# Edits to a minibinder against a ribonuclease P protein

The target was the ribonuclease P protein component from Propionibacteriales: MLPASHRLSSAADFQLAVRRGRRAGGPLVVVHLVTPNVDKATSSFSDPGFTDPVRVGFVVSRAVGPAVTRNRVKRRLRHLMRERVASLPVGSLVVVRAMSGAAGATYRDLGEALDRCLGRVVSS

The starting binder had 63 residues: SKEFYIEMRRELMAEIEEKPGASEAEKAEGEKNIEEIKNGDVEEDDMMAMIFNLRDKLDAANQ

Structure prediction before any mutation:
């Protein structure tokens, strides 16, 4: 569903997520969500983001661990998010940050944490 | 690309420094992060994490 290169690939997207994103998180992951109809000044309604796919970025820093661990965590989060992007508003930008707790978490724990965070940012 | 992250950190630090009650530790951390980015030993994910961590601190100060 998502292209293989779903890293945060645009400086503008990163800036938007930092400046405008709604945040929910815990010890395993933090999620930032920008929706085109709520988080933009143009809130009109036939234009930006209407036809765009959901964009997903991942941030896994050295706080998570060595490169092997970071690669594993990023890959697991990427796979988990493939299954969840359909639940997000069309044209959304979401950034998933792995926190230090992610290294020791099970795949199921990561999925449950993502579900809680996504539920909170979508409803707010 | 490094210049982009340095500029973003400076913009966020300016917002923090304008807030009443911003701690000297928060200001010092921001300056230290810029220095690490300039030295070139920081990967892109680490630069992004530094920016989000700073945004988190700014948001917490506003609550």
């Amino acid at each position: 569903m998502l292209p293989a290169s779903h890293r945060l690939s645009s400086a503008a997207d990163f800036q938007l997520a930092v400046r405008r994103g709604r945040r929910a998180g815990g010890p395993l992951v933090v999620v930032h969500l920008v929706t085109p109809n709520v988080d933009k000044a143009t809130s009109s309604f036939s234009d930006p983001g209407f036809t765009d796919p959901v964009r997903v970025g991942f941030v896994v820093s050295r706080a998570v661990g060595p490169a092997v661990t970071r690669n594993r965590v990023k890959r697991r989060l990427r796979h988990l998010m493939r299954e969840r992007v359909a639940s997000l508003p069309v044209g959304s930008l979401v950034v998933v940050r792995a926190m230090s707790g992610a290294a020791g978490a099970t795949y199921r724990d990561l999925g449950e944490a993502l579900d809680r965070c996504l539920g909170r940012v979508v409803s707010s | 690309s490094k210049e982009f992250y340095i500029e973003m950190r400076r913009e966020l630090m300016a917002e923090i420094e304008e807030k009443p009650g911003a701690s000297e530790a928060e200001k010092a951390e921001g300056e230290k992060n810029i220095e690490e980015i300039k030295n070139g030993d920081v990967e892109e994910d680490d630069m992004m994490a530094m920016i989000f961590n700073l945004r988190d601190k700014l948001d917490a100060a506003n609550q």

The target site combined a nonpolar patch (Phe14, Ala17, Val18, Val59, Val95) with basic residues (Arg19, Arg23, Arg62, Arg70, Lys74, Arg97), which the binder met mainly through helices 1 and 3. All complexes were modeled and all outcomes predicted from them, not measured. Each variant carried edits to the reference, the best binder so far, and was compared with it.

## Glutamate 36 to aspartate

The variant came out level with the starting design in the prediction. In helix 2, Glu36 only grazed target Arg62, and the shorter aspartate made no lasting contact, so little appeared to be at stake.

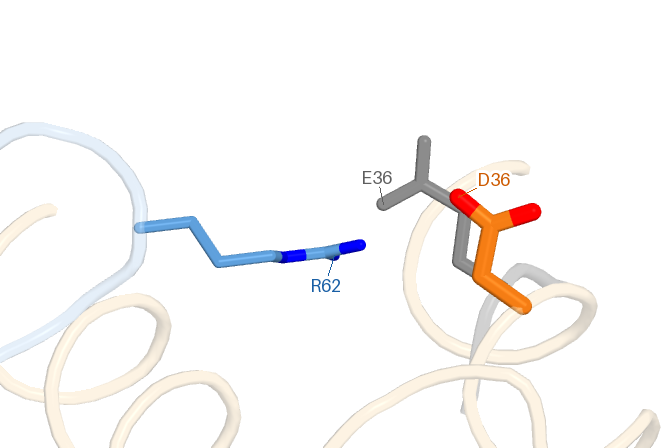
Glutamate 36 to aspartate near target Arg62, with the old side chain gray, the new one orange and the target blue. Only one of the repeated predictions is pictured each time, with dashes for its possible hydrogen bonds; a bond that most other predictions lack is treated as absent in the text.

## Methionine 8 to threonine and aspartate 46 to glutamine

The calculation disfavored this pair and gave no reliable pose. Met8 in helix 1 had rested against target Phe14, Gln15 and Val18, while Asp46 in helix 3 hydrogen-bonded to the backbone of target Arg62. Threonine may have been too short or glutamine too long to preserve these contacts.

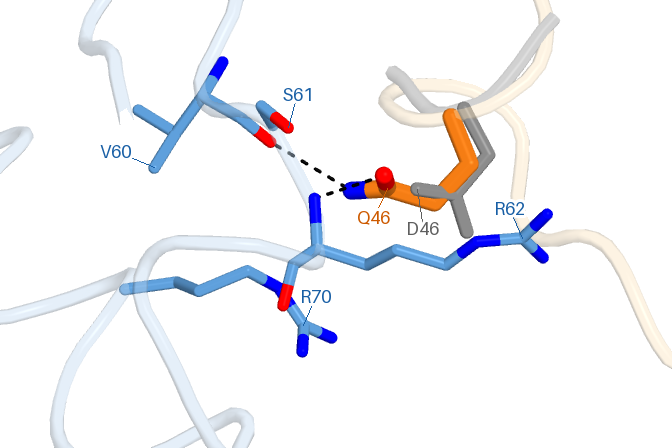
Aspartate 46 to glutamine, with target Val60, Ser61, Arg62 and Arg70.

## Aspartate 41 to tyrosine

This edit was computed to be neutral and was not kept. Both side chains merely brushed target Arg62 from a binder loop, suggesting a peripheral position.

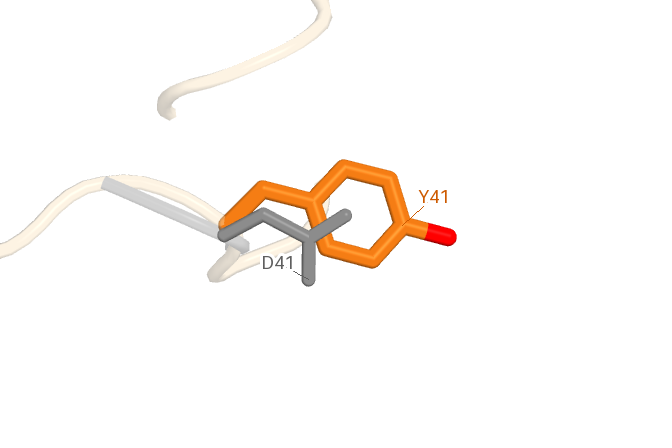
Aspartate 41 to tyrosine, with no target residue close enough to draw.

## Leucine 12 to arginine and arginine 55 to lysine

The variant roughly matched the reference in silico and was set aside. In helix 1, Arg12 brought a positive charge near target Arg19. In helix 3, Lys55 still leaned on target Val18 but lacked Arg55's close approach to that same arginine. One repulsion may have replaced another.

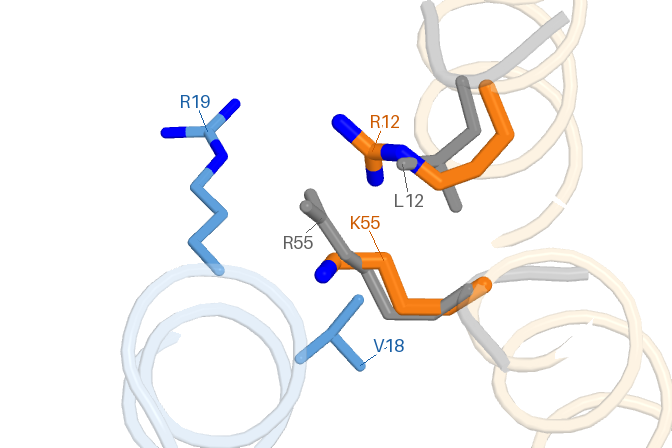
Leucine 12 to arginine and arginine 55 to lysine, beside target Val18 and Arg19.

## Glutamate 15 to tryptophan and aspartate 45 to phenylalanine

These edits came out behind in the prediction, with the binder's placement uncertain. Glu15 had formed a salt bridge with target Arg19, and Asp45 had paired with target Lys74 and hydrogen-bonded to the Val60 backbone. Neither aromatic replacement could supply the negative charge.

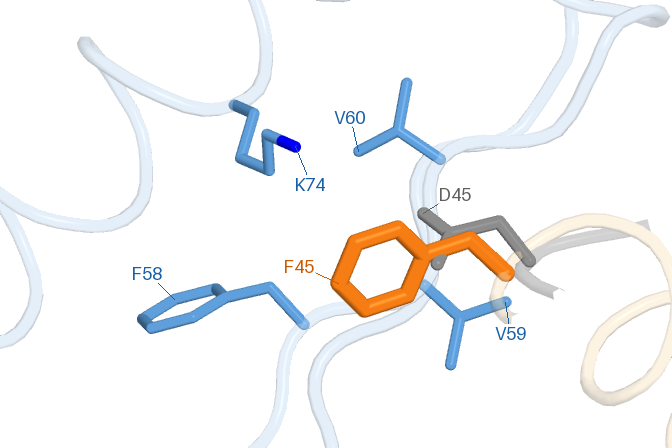
Aspartate 45 to phenylalanine, with target Phe58, Val59, Val60 and Lys74.

## Phenylalanine 52 to arginine

The calculation strongly disfavored arginine, yielding no dependable complex. From helix 3, Phe52 had nestled among target Phe14, Ala17, Val18, His32, Val95 and Arg97. A positive charge probably suited neither this largely nonpolar pocket nor its arginine.

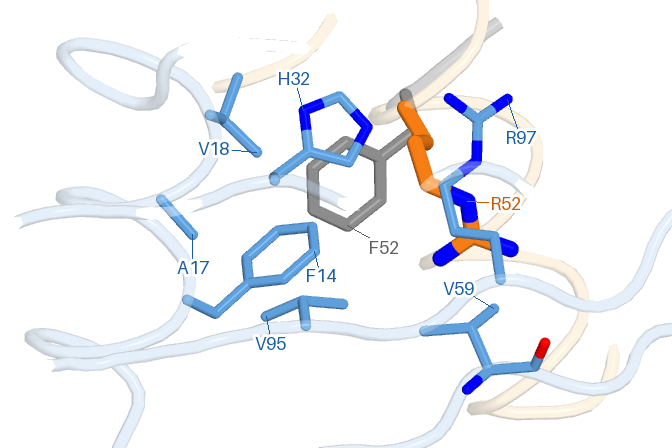
Phenylalanine 52 to arginine, overlaid on the reference pose near target Phe14, His32 and Arg97.

## Aspartate 46 to threonine and phenylalanine 52 to valine

The variant fell far behind in the prediction and could not be placed confidently. Valine was nonpolar but probably too small for the pocket Phe52 had filled. Threonine may also have disturbed Asp46's contacts with target Ser61 and Arg62.

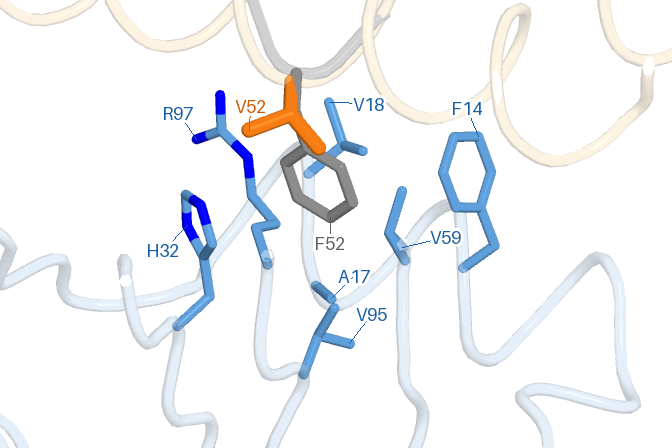
Phenylalanine 52 to valine, overlaid on the reference pose near target Phe14, Val18 and Val95.

## Phenylalanine 4 to leucine and arginine 55 to glutamine

This pair outperformed the starting design in silico and became the reference. In helix 1, Leu4 kept Phe4's contacts with target Ala11 and Gln15, though not Phe14. Gln55 stayed against target Val18 and hydrogen-bonded to target Arg19, where Arg55 had presented a like charge. Relief of that repulsion was a plausible cause, but neither edit was tested alone.

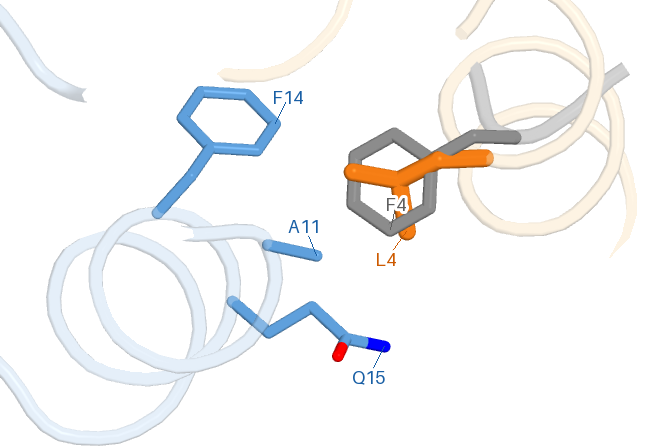
Phenylalanine 4 to leucine, with target Ala11, Phe14 and Gln15.

## Glutamate 15 to tryptophan and alanine 49 to glutamate

The combination was computed to be highly unfavorable, and its pose was unresolved. Tryptophan again removed the acid paired with target Arg19. Ala49 in helix 3 had lightly touched target Val59 and Ser61, where a larger, charged side chain may not have fitted.

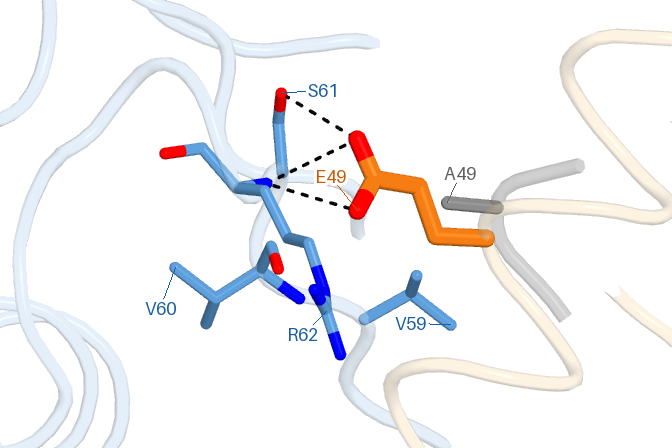
Alanine 49 to glutamate, beside target Val59, Val60, Ser61 and Arg62.

## Aspartate 46 to asparagine and methionine 48 to glutamate

The variant underperformed severely in silico, with no trustworthy placement. Asparagine removed the charge of Asp46, which in this reference also formed a salt bridge with target Arg62. Met48 in helix 3 had covered target Phe14 and Val59, where burying a carboxylate was probably costly.

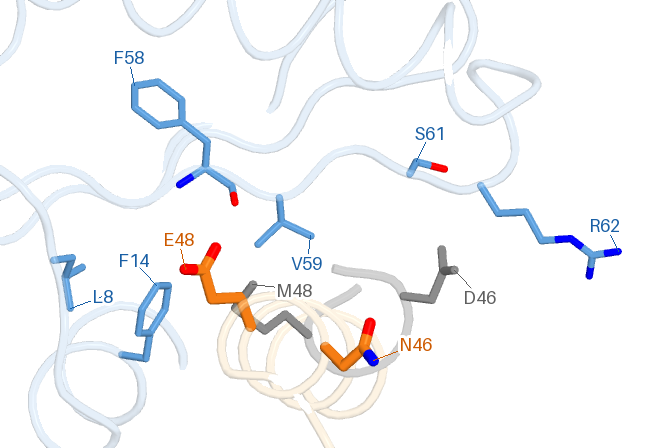
Aspartate 46 to asparagine and methionine 48 to glutamate, near target Phe14, Val59 and Arg62.

## Leucine 12 to methionine and aspartate 46 to glutamate

These conservative edits were disfavored by the calculation. Leu12 had lain against target Arg19, which methionine only skimmed. Glu46 kept the backbone hydrogen bond to target Arg62 but lost the salt bridge, hinting that length mattered as well as charge. Binder Asp45 and Asp56 also lost packing against target Val60 and Arg23, respectively.

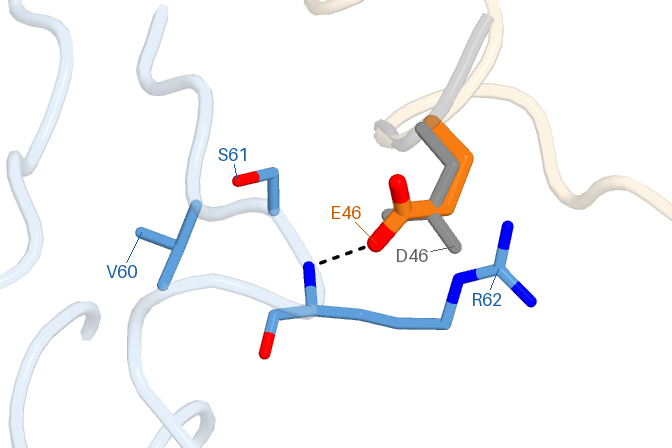
Aspartate 46 to glutamate, with target Val60, Ser61 and Arg62.

## Arginine 9 to methionine

This edit came out far ahead in the prediction and was carried forward. Neither residue at this helix 1 position touched the target consistently, and elsewhere binder Leu4 lost its contact with target Gln15. The contacts did not explain the gain.

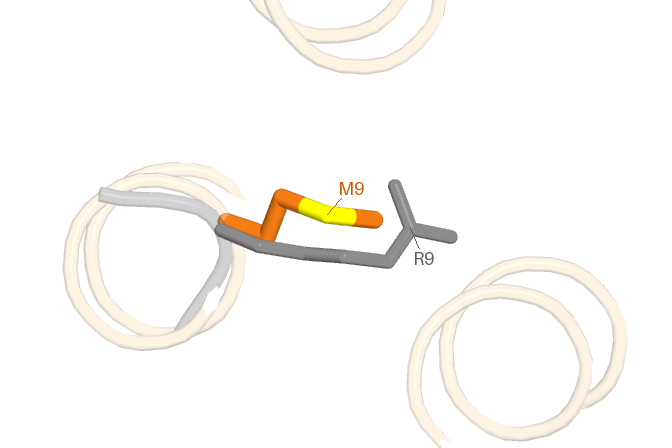
Arginine 9 to methionine, with no target residue near enough to show.

## Glutamate 36 to aspartate and phenylalanine 52 to histidine

The pair was strongly disfavored by the calculation, and no convincing pose emerged. Glu36 had no stable target contact, and the same edit there had earlier been neutral. That pointed to His52, whose smaller, more polar ring probably matched the nonpolar pocket poorly.

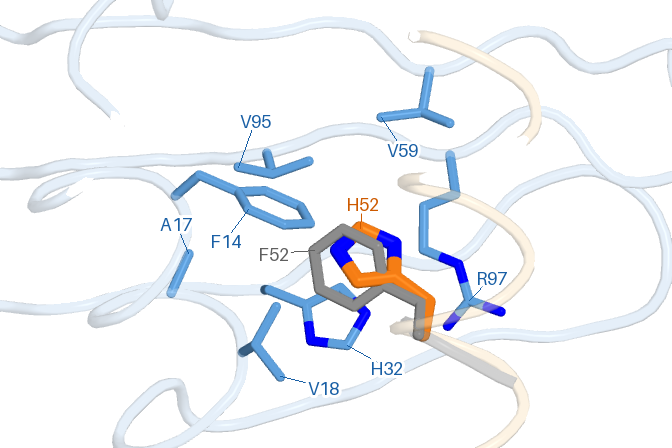
Phenylalanine 52 to histidine, overlaid on the reference pose near target Phe14, His32 and Val95.

## Glutamine 55 to glutamate and leucine 58 to arginine

In silico, this variant underperformed by a wide margin. Glu55 lost glutamine's hydrogen bond to target Arg19, despite its complementary charge, and only grazed target Val18. Arg58 in helix 3 lost leucine's faint contact with target Arg19 and may have repelled it. Binder Leu12 and Glu15 also let go of that arginine, and binder Glu43 of target Arg70.

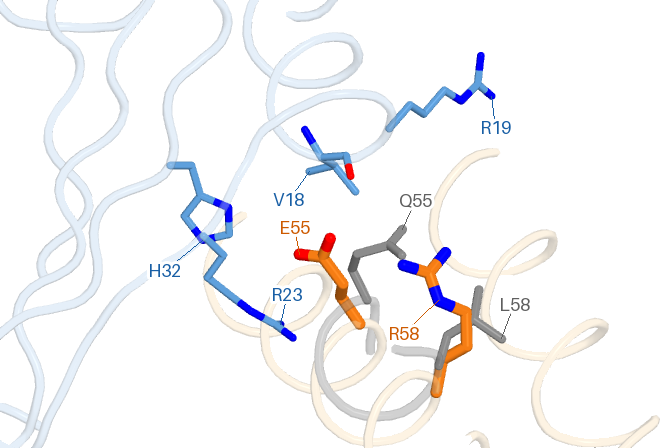
Glutamine 55 to glutamate and leucine 58 to arginine, near target Val18, Arg19 and Arg23.

## Glutamate 43 to threonine and methionine 48 to tyrosine

These edits were computed to be unfavorable. Thr43 gave up the binder loop's salt bridge to target Arg70. Tyr48 still met target Phe14 and Val59, but its bulk may have shifted the binder, whose Tyr5, Met8 and Asp46 lost packing on target Phe14, Val18 and Ser61, respectively.

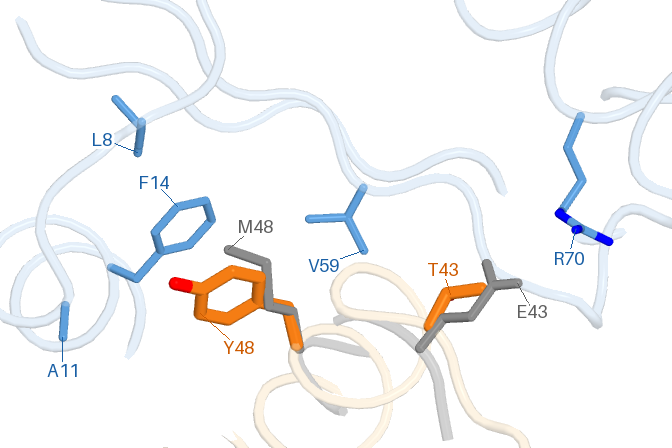
Glutamate 43 to threonine and methionine 48 to tyrosine, near target Phe14, Val59 and Arg70.

## Isoleucine 51 to valine and aspartate 56 to tyrosine

The calculation favored these helix 3 edits, and both entered the reference. Val51 preserved the contacts with target Phe14 and Val18. Tyr56 surrendered salt bridges to target Arg23 and Arg97 but stayed against Arg23, and binder Leu4 regained target Gln15. An aromatic ring can sit well against arginine, although the two edits' contributions were not separated.

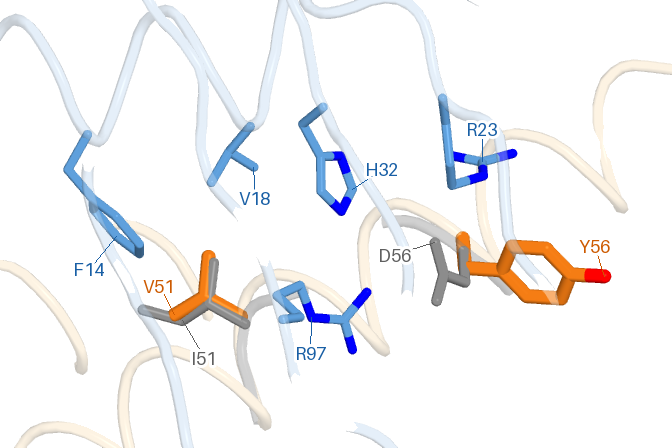
Isoleucine 51 to valine and aspartate 56 to tyrosine, near target Phe14, Val18, Arg23 and Arg97.

## Phenylalanine 52 to alanine and glutamine 55 to glutamate

The variant came out far behind in the prediction, without a reliable pose. Alanine presumably left Phe52's pocket mostly empty, while glutamate replaced the amide that had hydrogen-bonded to target Arg19.

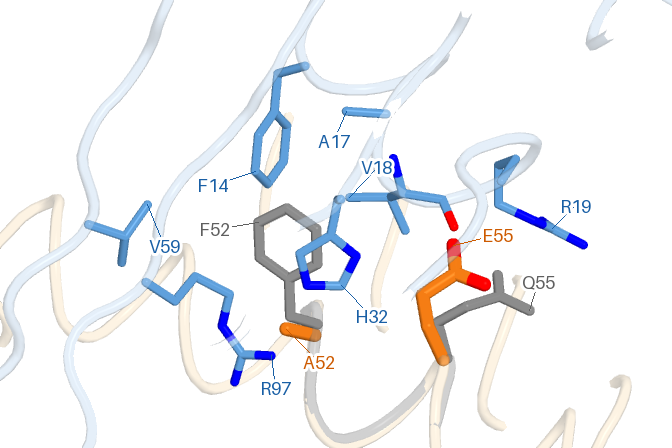
Phenylalanine 52 to alanine and glutamine 55 to glutamate, overlaid on the reference pose near target Phe14, Val18 and Arg19.

## The final design and the target's preferences

The best design overall was: SKELYIEMMRELMAEIEEKPGASEAEKAEGEKNIEEIKNGDVEEDDMMAMVFNLQYKLDAANQ

It carried Leu4, Met9, Val51, Gln55 and Tyr56 as its edits and came out far ahead of the start in the prediction, with a confidently modeled interface.

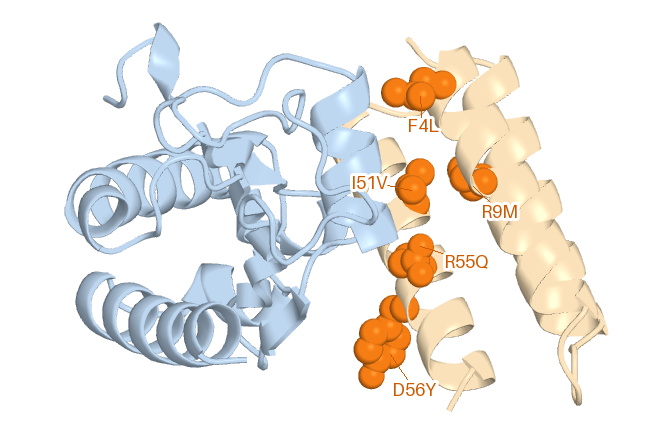
The final complex, with the target pale blue, the binder pale orange and side chains differing from the start as orange spheres.

The predictions favored a nonpolar binder face over target Phe14, Val18 and Val59, centered on Phe52 and supported by Tyr5, Met8, Met48 and Val51. Around it, they favored retaining binder Glu15, Glu43, Asp45 and Asp46 opposite target Arg19, Arg70, Lys74 and Arg62, respectively, with the short aspartates also hydrogen-bonding to the backbone. They also favored neutral Gln55 beside target Arg19 and aromatic Tyr56 against target Arg23. Most of this evidence came from paired edits, whereas Met9 was favored on its own, without steady target contact.

The calculations argued against smaller or more polar residues at binder position 52 and, less directly, against charge or extra bulk at 48, glutamate at 49 or 55, and any tested replacement of Asp46. Even on this basic site, they favored acids at particular positions rather than added negative charge in general.